The target is the toxin of a toxin-antitoxin system.

Target sequence: MTWTIRFTRQAEKDLRRLTPKLRDKVKQILRNRVAVDPYCGKALVSDLRGYYSLRISYKDRLVYTIRDERLLVIVIRARTHYGE

Starting binder sequence: MSYDERLTELMDLFFEFSDLADAVKSPALKAEIRQYASAVFKSYLRVLAMPEDEDDEDIELAEGVVNIEEMREVLRALRAEAANQ

Backbone model:
């Protein structure tokens, strides 16, 4: 069973700013991990359910939220290193 | 500050607080830092829910939206406290 992946406008802008290598890594993470089991990510806030992250690199994170009833994951940010 | 810049700053602040909380050993300090991280993330979500053309002054006055400059000052103070452990 595979989850549907959608992106916010901010996430799309983030992806365009990534190097081709990082963008490919993000695509692999989304396909191989998040779309298979989005609960594999780290929960971001203990008192606010449904928001998760996975590390892309040292300071780069994939941030997403899960819409369980729709088997849908919405990628909020694929943020890059500060000041880079 | 533009709408996109504010969202980016808030997400960056969130991870800076979160990374600091993970690094400190004191349970009390860790819990305090995580409360700041939570407030910053909730502020991010509130701004995200607002129109993209919302005036910056109105965003800053909105309930539950943290002041970014204040949070940077708090983060600097907490980093200094953590370094003294």
């Amino acid at each position: 069973m595979t989850w549907t992946i959608r992106f916010t406008r901010q996430a799309e802008k983030d992806l365009r700013r990534l190097t081709p290598k990082l963008r490919d890594k993000v695509k692999q993470i989304l396909r191989n991990r998040v779309a298979v089991d989005p609960y594999c990510g780290k929960a971001l806030v203990s008192d606010l359910r449904g928001y998760y992250s996975l590390r892309i690199s040292y300071k780069d994170r994939l941030v997403y939220t899960i819409r369980d009833e729709r088997l849908l994951v919405i990628v909020i940010r694929a943020r890059t290193h500060y000041g880079e | 500050m533009s709408y996109d810049e504010r969202l980016t700053e808030l997400m960056d602040l969130f991870f800076e607080f979160s990374d600091l909380a993970d690094a400190v050993k004191s349970p009390a300090l860790k819990a305090e830092i995580r409360q700041y991280a939570s407030a910053v993330f909730k502020s991010y979500l509130r701004v995200l829910a607002m129109p993209e053309d919302e005036d910056d002054e109105d965003i800053e006055l909105a309930e539950g939206v943290v002041n970014i400059e204040e949070m940077r000052e708090v983060l600097r103070a907490l980093r200094a406290e953590a370094a003294n452990q």

All structures and binding outcomes here are computed predictions, not assay measurements.

The variant with F to I at position 14, E to L at 16 and F to Y at 41 is a far weaker predicted binder than the starting design. The binder's F14 and F41 originally share a hydrophobic patch around target L44 and V45, while its E16 touches target Y82. Changing both rings may spoil that fit, but the variant cannot be placed reliably.

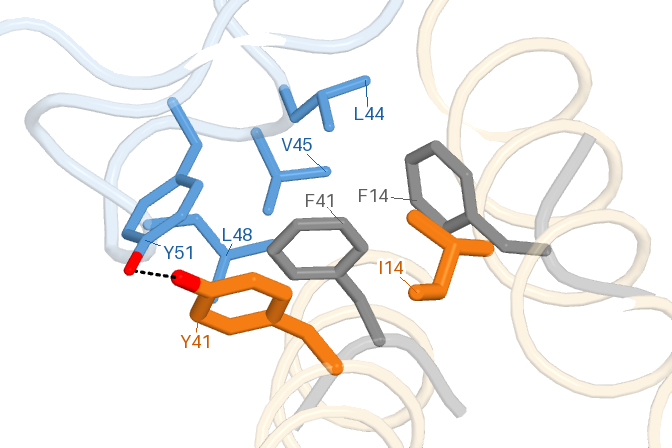
F to Y at 41 and F to I at 14, with old side chains gray, new ones orange, and target L44, V45, L48 and Y51 blue. Here and below, any dashes link polar atoms that lie close in one sampled model; the discussion ignores those that don't recur across predictions.

With D to Y at position 12 and Y to L at 44, predicted binding weakens sharply. Tyrosine cannot reproduce the salt bridge from binder D12 to target R79, and leucine lacks the ring that binder Y44 lays against target I76 and R77.

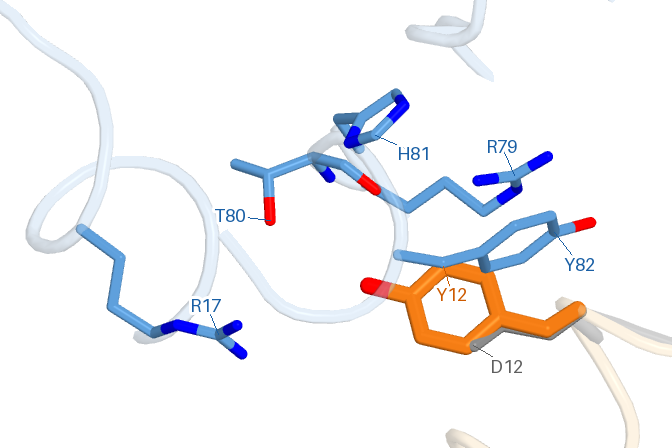
D to Y at 12, overlaid on the earlier pose near target R79 and Y82.

If you make D to V at position 12 and Y to D at 44, predicted binding goes far down. The same contacts are at stake, and a short, charged aspartate probably covers target I76 poorly.

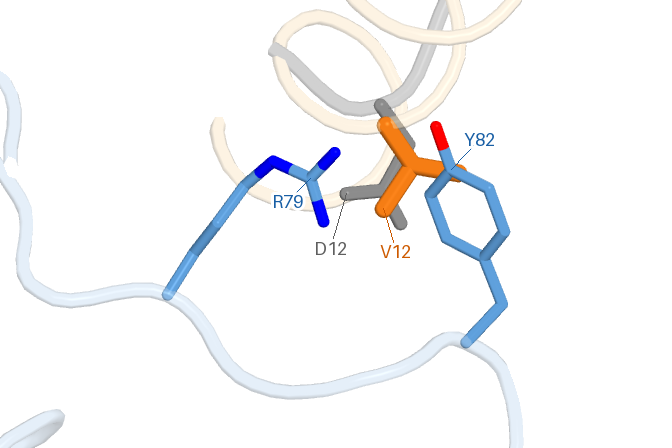
D to V at 12, overlaid on the earlier pose near target R79 and Y82.

After T to S at position 8, D to S at 12 and E to D at 16, the modelled interface is plausibly less stable. Binder S8 preserves the hydrogen bond to target R77, but the shorter side chains at 12 and 16 lose hold of target Y82, and the bridge to target R79 disappears.

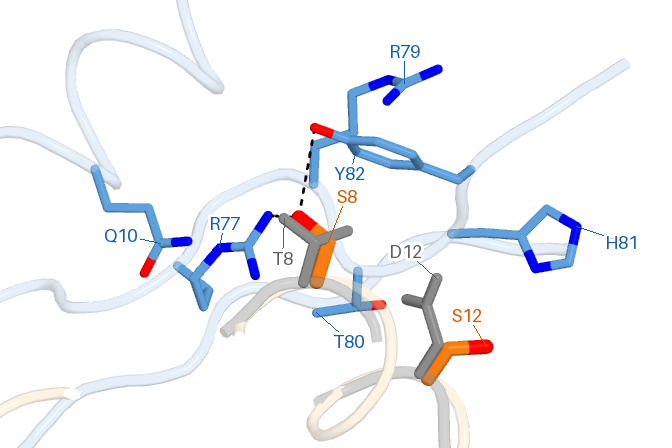
D to S at 12 and T to S at 8, near target R77, R79 and Y82.

Swap in L to K at position 7, D to L at 12 and Y to W at 44, and the binder is predicted to end up much weaker. The mutations add charge where leucine meets target Q10, remove the acid paired with target R79, and enlarge the ring beside target I76. Any of these could contribute.

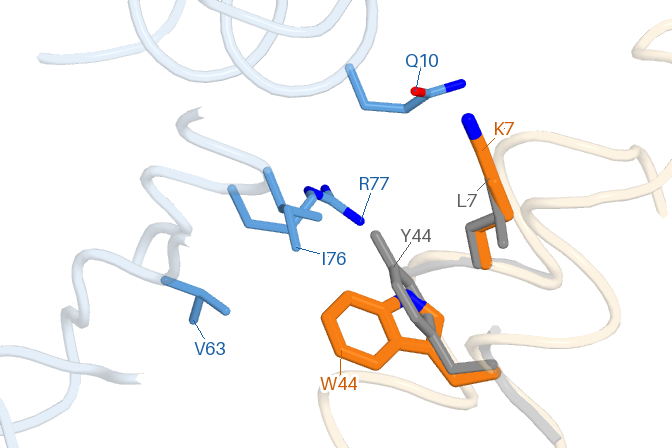
Y to W at 44 and L to K at 7, overlaid on the earlier pose near target Q10, I76 and R77.

The variant with F to K at position 15, F to D at 41 and Y to F at 44 is a far weaker predicted binder. Binder F15 rests against target L44, S53, R61 and V63, and binder F41 against target L44, V45, L48 and Y51. Burying charges in place of these rings is probably costly, because charged groups must shed water.

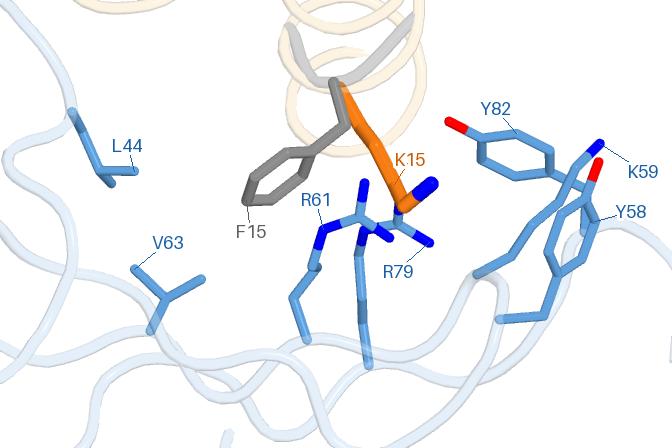
F to K at 15, overlaid on the earlier pose near target L44, R61 and V63.

With Y to G at position 3 and L to Y at 45, computed binding weakens greatly. Binder Y3 has no lasting target contact, but glycine may loosen its helix. Tyrosine may also be too bulky where binder L45 meets target Y51.

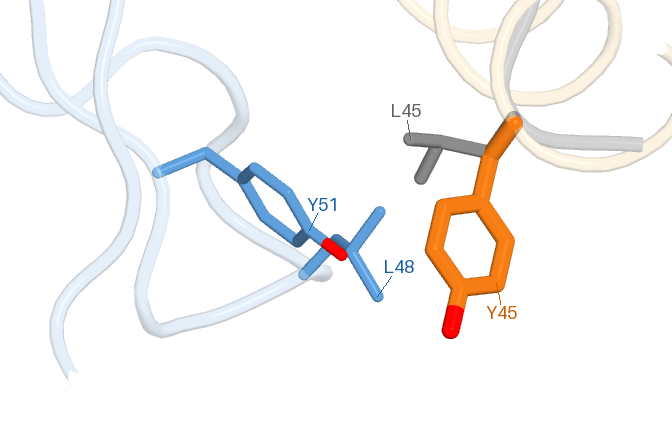
L to Y at 45, overlaid on the earlier pose near target L48 and Y51.

If you make F to I at position 15 and L to V at 45, predicted binding drops steeply. Both replacements are hydrophobic, but they are smaller and branch near the backbone, so they may leave gaps against target V63 and Y51.

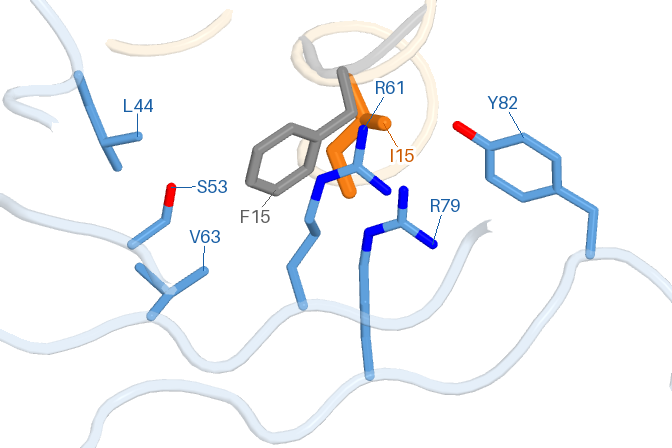
F to I at 15, overlaid on the earlier pose near target S53, R61 and V63.

After E to N at position 16 and L to F at 45, the interface is predicted to be much less stable. The original side chains lie against target Y82 and Y51, respectively. Asparagine suits helices less well than glutamate, and a ring at 45 may again fit poorly.

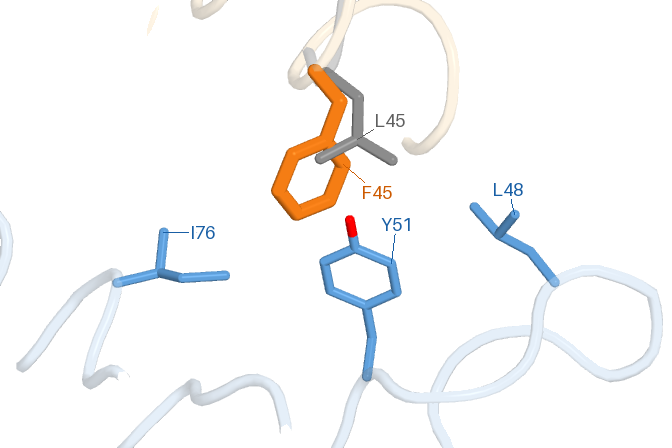
L to F at 45, overlaid on the earlier pose near target L48, Y51 and I76.

Swap in F to Y at position 41, Y to I at 44 and L to E at 45, and the expected result is a far weaker binder. This face of the binder's second helix covers target L48, Y51 and I76, a largely nonpolar surface that probably disfavors an added hydroxyl and charge.

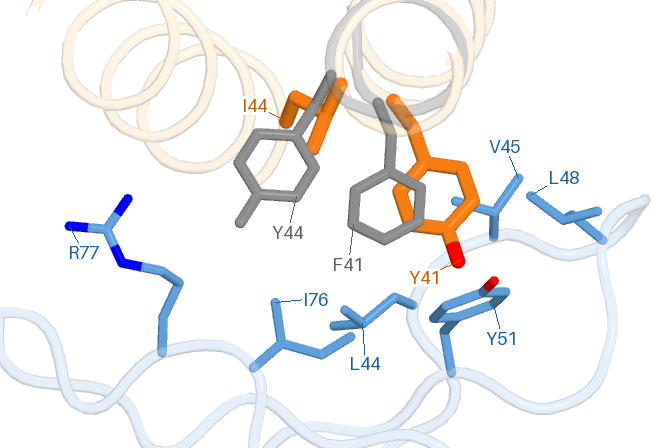
F to Y at 41 and Y to I at 44, overlaid on the earlier pose near target L48, Y51 and I76.

The variant with T to W at position 8, F to W at 41 and K to F at 42 is also a much weaker predicted binder. Large rings replace the partners of target R77 and D47, and binder W41 may crowd its site. Like the other large losses so far, this one yields no dependable bound structure, so the explanations are tentative. The starting design remains the best design so far.

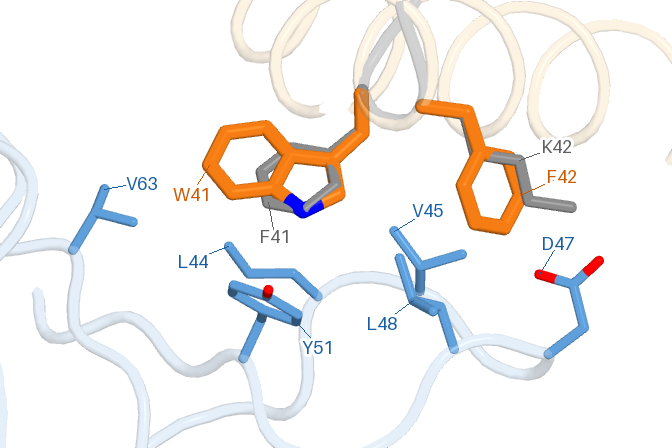
F to W at 41 and K to F at 42, overlaid on the earlier pose near target D47, L48 and Y51.

With D to E at position 4, T to N at 8 and D to S at 12, predicted binding improves. Binder E4 keeps the salt bridge to target K13 and adds one to target R17, probably through its longer reach. Binder N8 maintains the hydrogen bond to target R77. Binder S12 touches target Y82 but gives up the bridge to target R79, which therefore appears dispensable here. All three mutations carry forward.

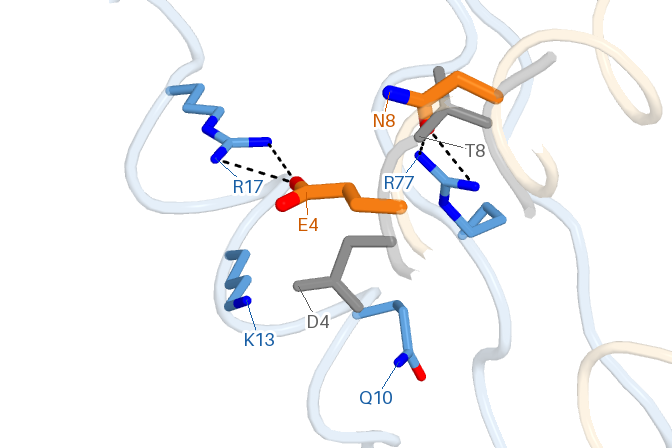
D to E at 4 and T to N at 8, near target K13, R17 and R77.

If you then make F to Y at position 14, R to E at 34 and Y to N at 36, predicted binding goes up. Binder Y14 still covers target L44 and V45, and now hydrogen bonds to the backbone of that valine. Binder E34 gains contact with the same valine as binder F41 loses it, while position 36 stays off the interface. The new hydrogen bond may help, although no variant isolates it. This becomes the best design so far.

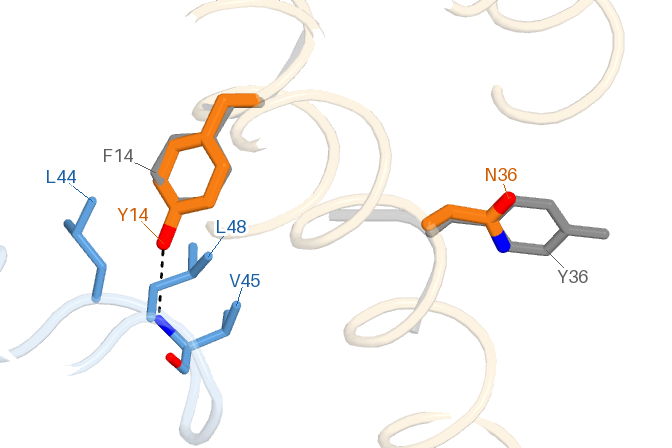
F to Y at 14 and Y to N at 36, with target L44, V45 and L48.

After S to A at position 18 and L to E at 48, the modelled interface is plausibly more stable. Both positions only graze the target: 18 moves from target K42 to V45, and 48 from target Q10 to T8 and I76. Elsewhere, binder E52 gains contact with target R9. These light contacts do not clearly explain the gain, though alanine may steady the helix. Both mutations are kept.

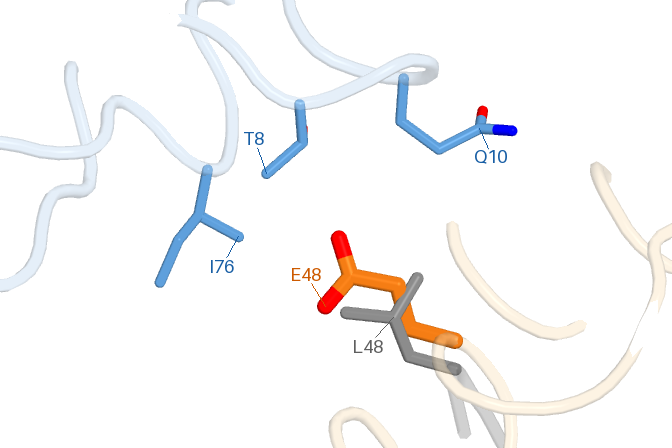
L to E at 48, near target T8, Q10 and I76.

Swap in N to D at position 8 and D to V at 19, and the binder is predicted to end up weaker than the best design so far. Binder D8 turns the hydrogen bond with target R77 into a salt bridge, but binder V19 forfeits the bridge to target R61. Packing against target V45 and V63 also thins, and these losses seem to outweigh the new pairing.

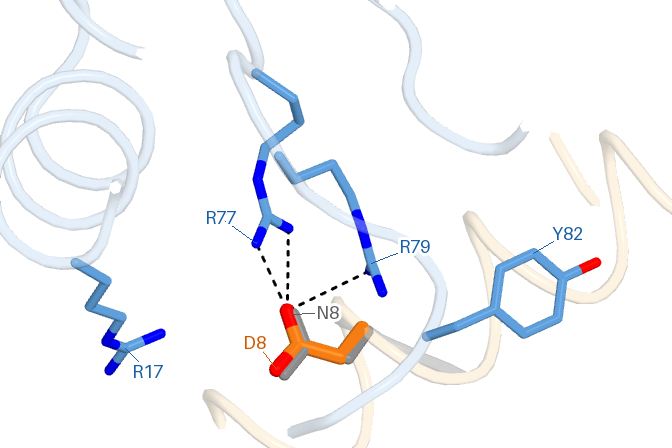
N to D at 8, with target R17, R77, R79 and Y82.

The variant with E to N at position 34, F to V at 41 and E to F at 48 is a far weaker predicted binder, with no reliable placement. Valine probably cannot fill the space binder F41 occupies among target L44, L48, Y51 and V63, though the other mutations may contribute.

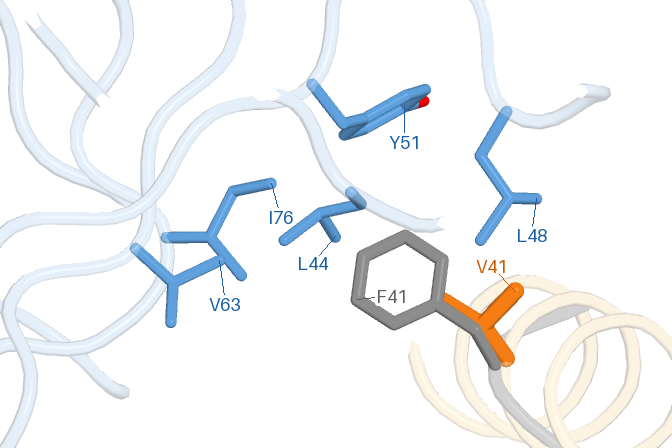
F to V at 41, overlaid on the earlier pose near target L44, L48, Y51 and V63.

With A to M at position 18 and D to L at 22, predicted binding weakens greatly. Neither new side chain holds a target contact, and the salt bridge from binder D22 to target K42 is gone. The binder shifts, and its Y14 and E34 release target V45. Added bulk, lost charge or both may cause the shift.

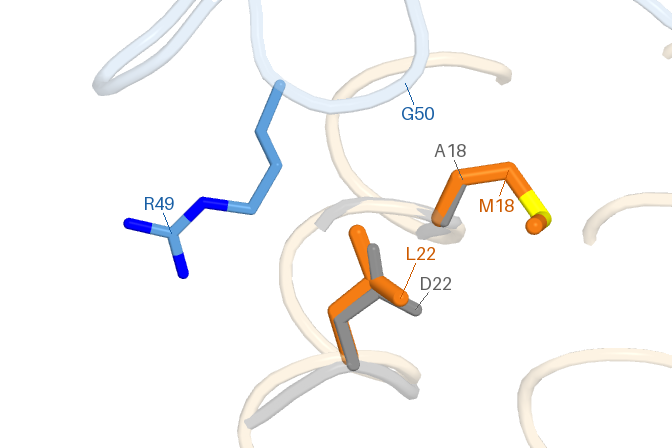
D to L at 22 and A to M at 18, with the old binder overlaid on the new pose near target R49 and G50.

The best design overall carries E4, N8, S12, Y14, A18, E34, N36 and E48. It has a confidently modelled interface and is predicted to bind far better than the start.

Final binder sequence: MSYEERLNELMSLYFEFADLADAVKSPALKAEIEQNASAVFKSYLRVEAMPEDEDDEDIELAEGVVNIEEMREVLRALRAEAANQ

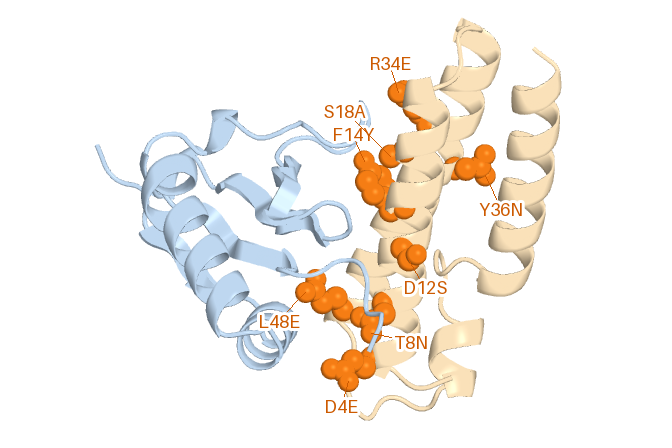
The final complex, with the target pale blue, the binder pale orange and side chains that differ from the start as orange spheres.

The predictions favor a binder whose two contacting helices present a closely fitted hydrophobic center. Binder Y14, F15, F41, Y44 and L45 cover target L44, V45, L48, Y51, V63 and I76, with the two binder tyrosines also hydrogen bonding to the target's V45 backbone and R77.

Around that center, they favor complementary charges: binder E4 for target K13 and R17, binder D19 for target R61, binder D22 for target K42, binder E52 for target R9 and K13, and binder K42 for target D47. A neutral hydrogen bonding side chain serves at position 8, and small ones at 12 and 18.

Because every variant combines mutations, the cautions are inferences. The predictions argue against shrinking or charging the rings at 15 and 41, replacing Y44 or L45, adding bulk at 18 or 41, and exchanging the acids at 19 and 22 for hydrophobic side chains.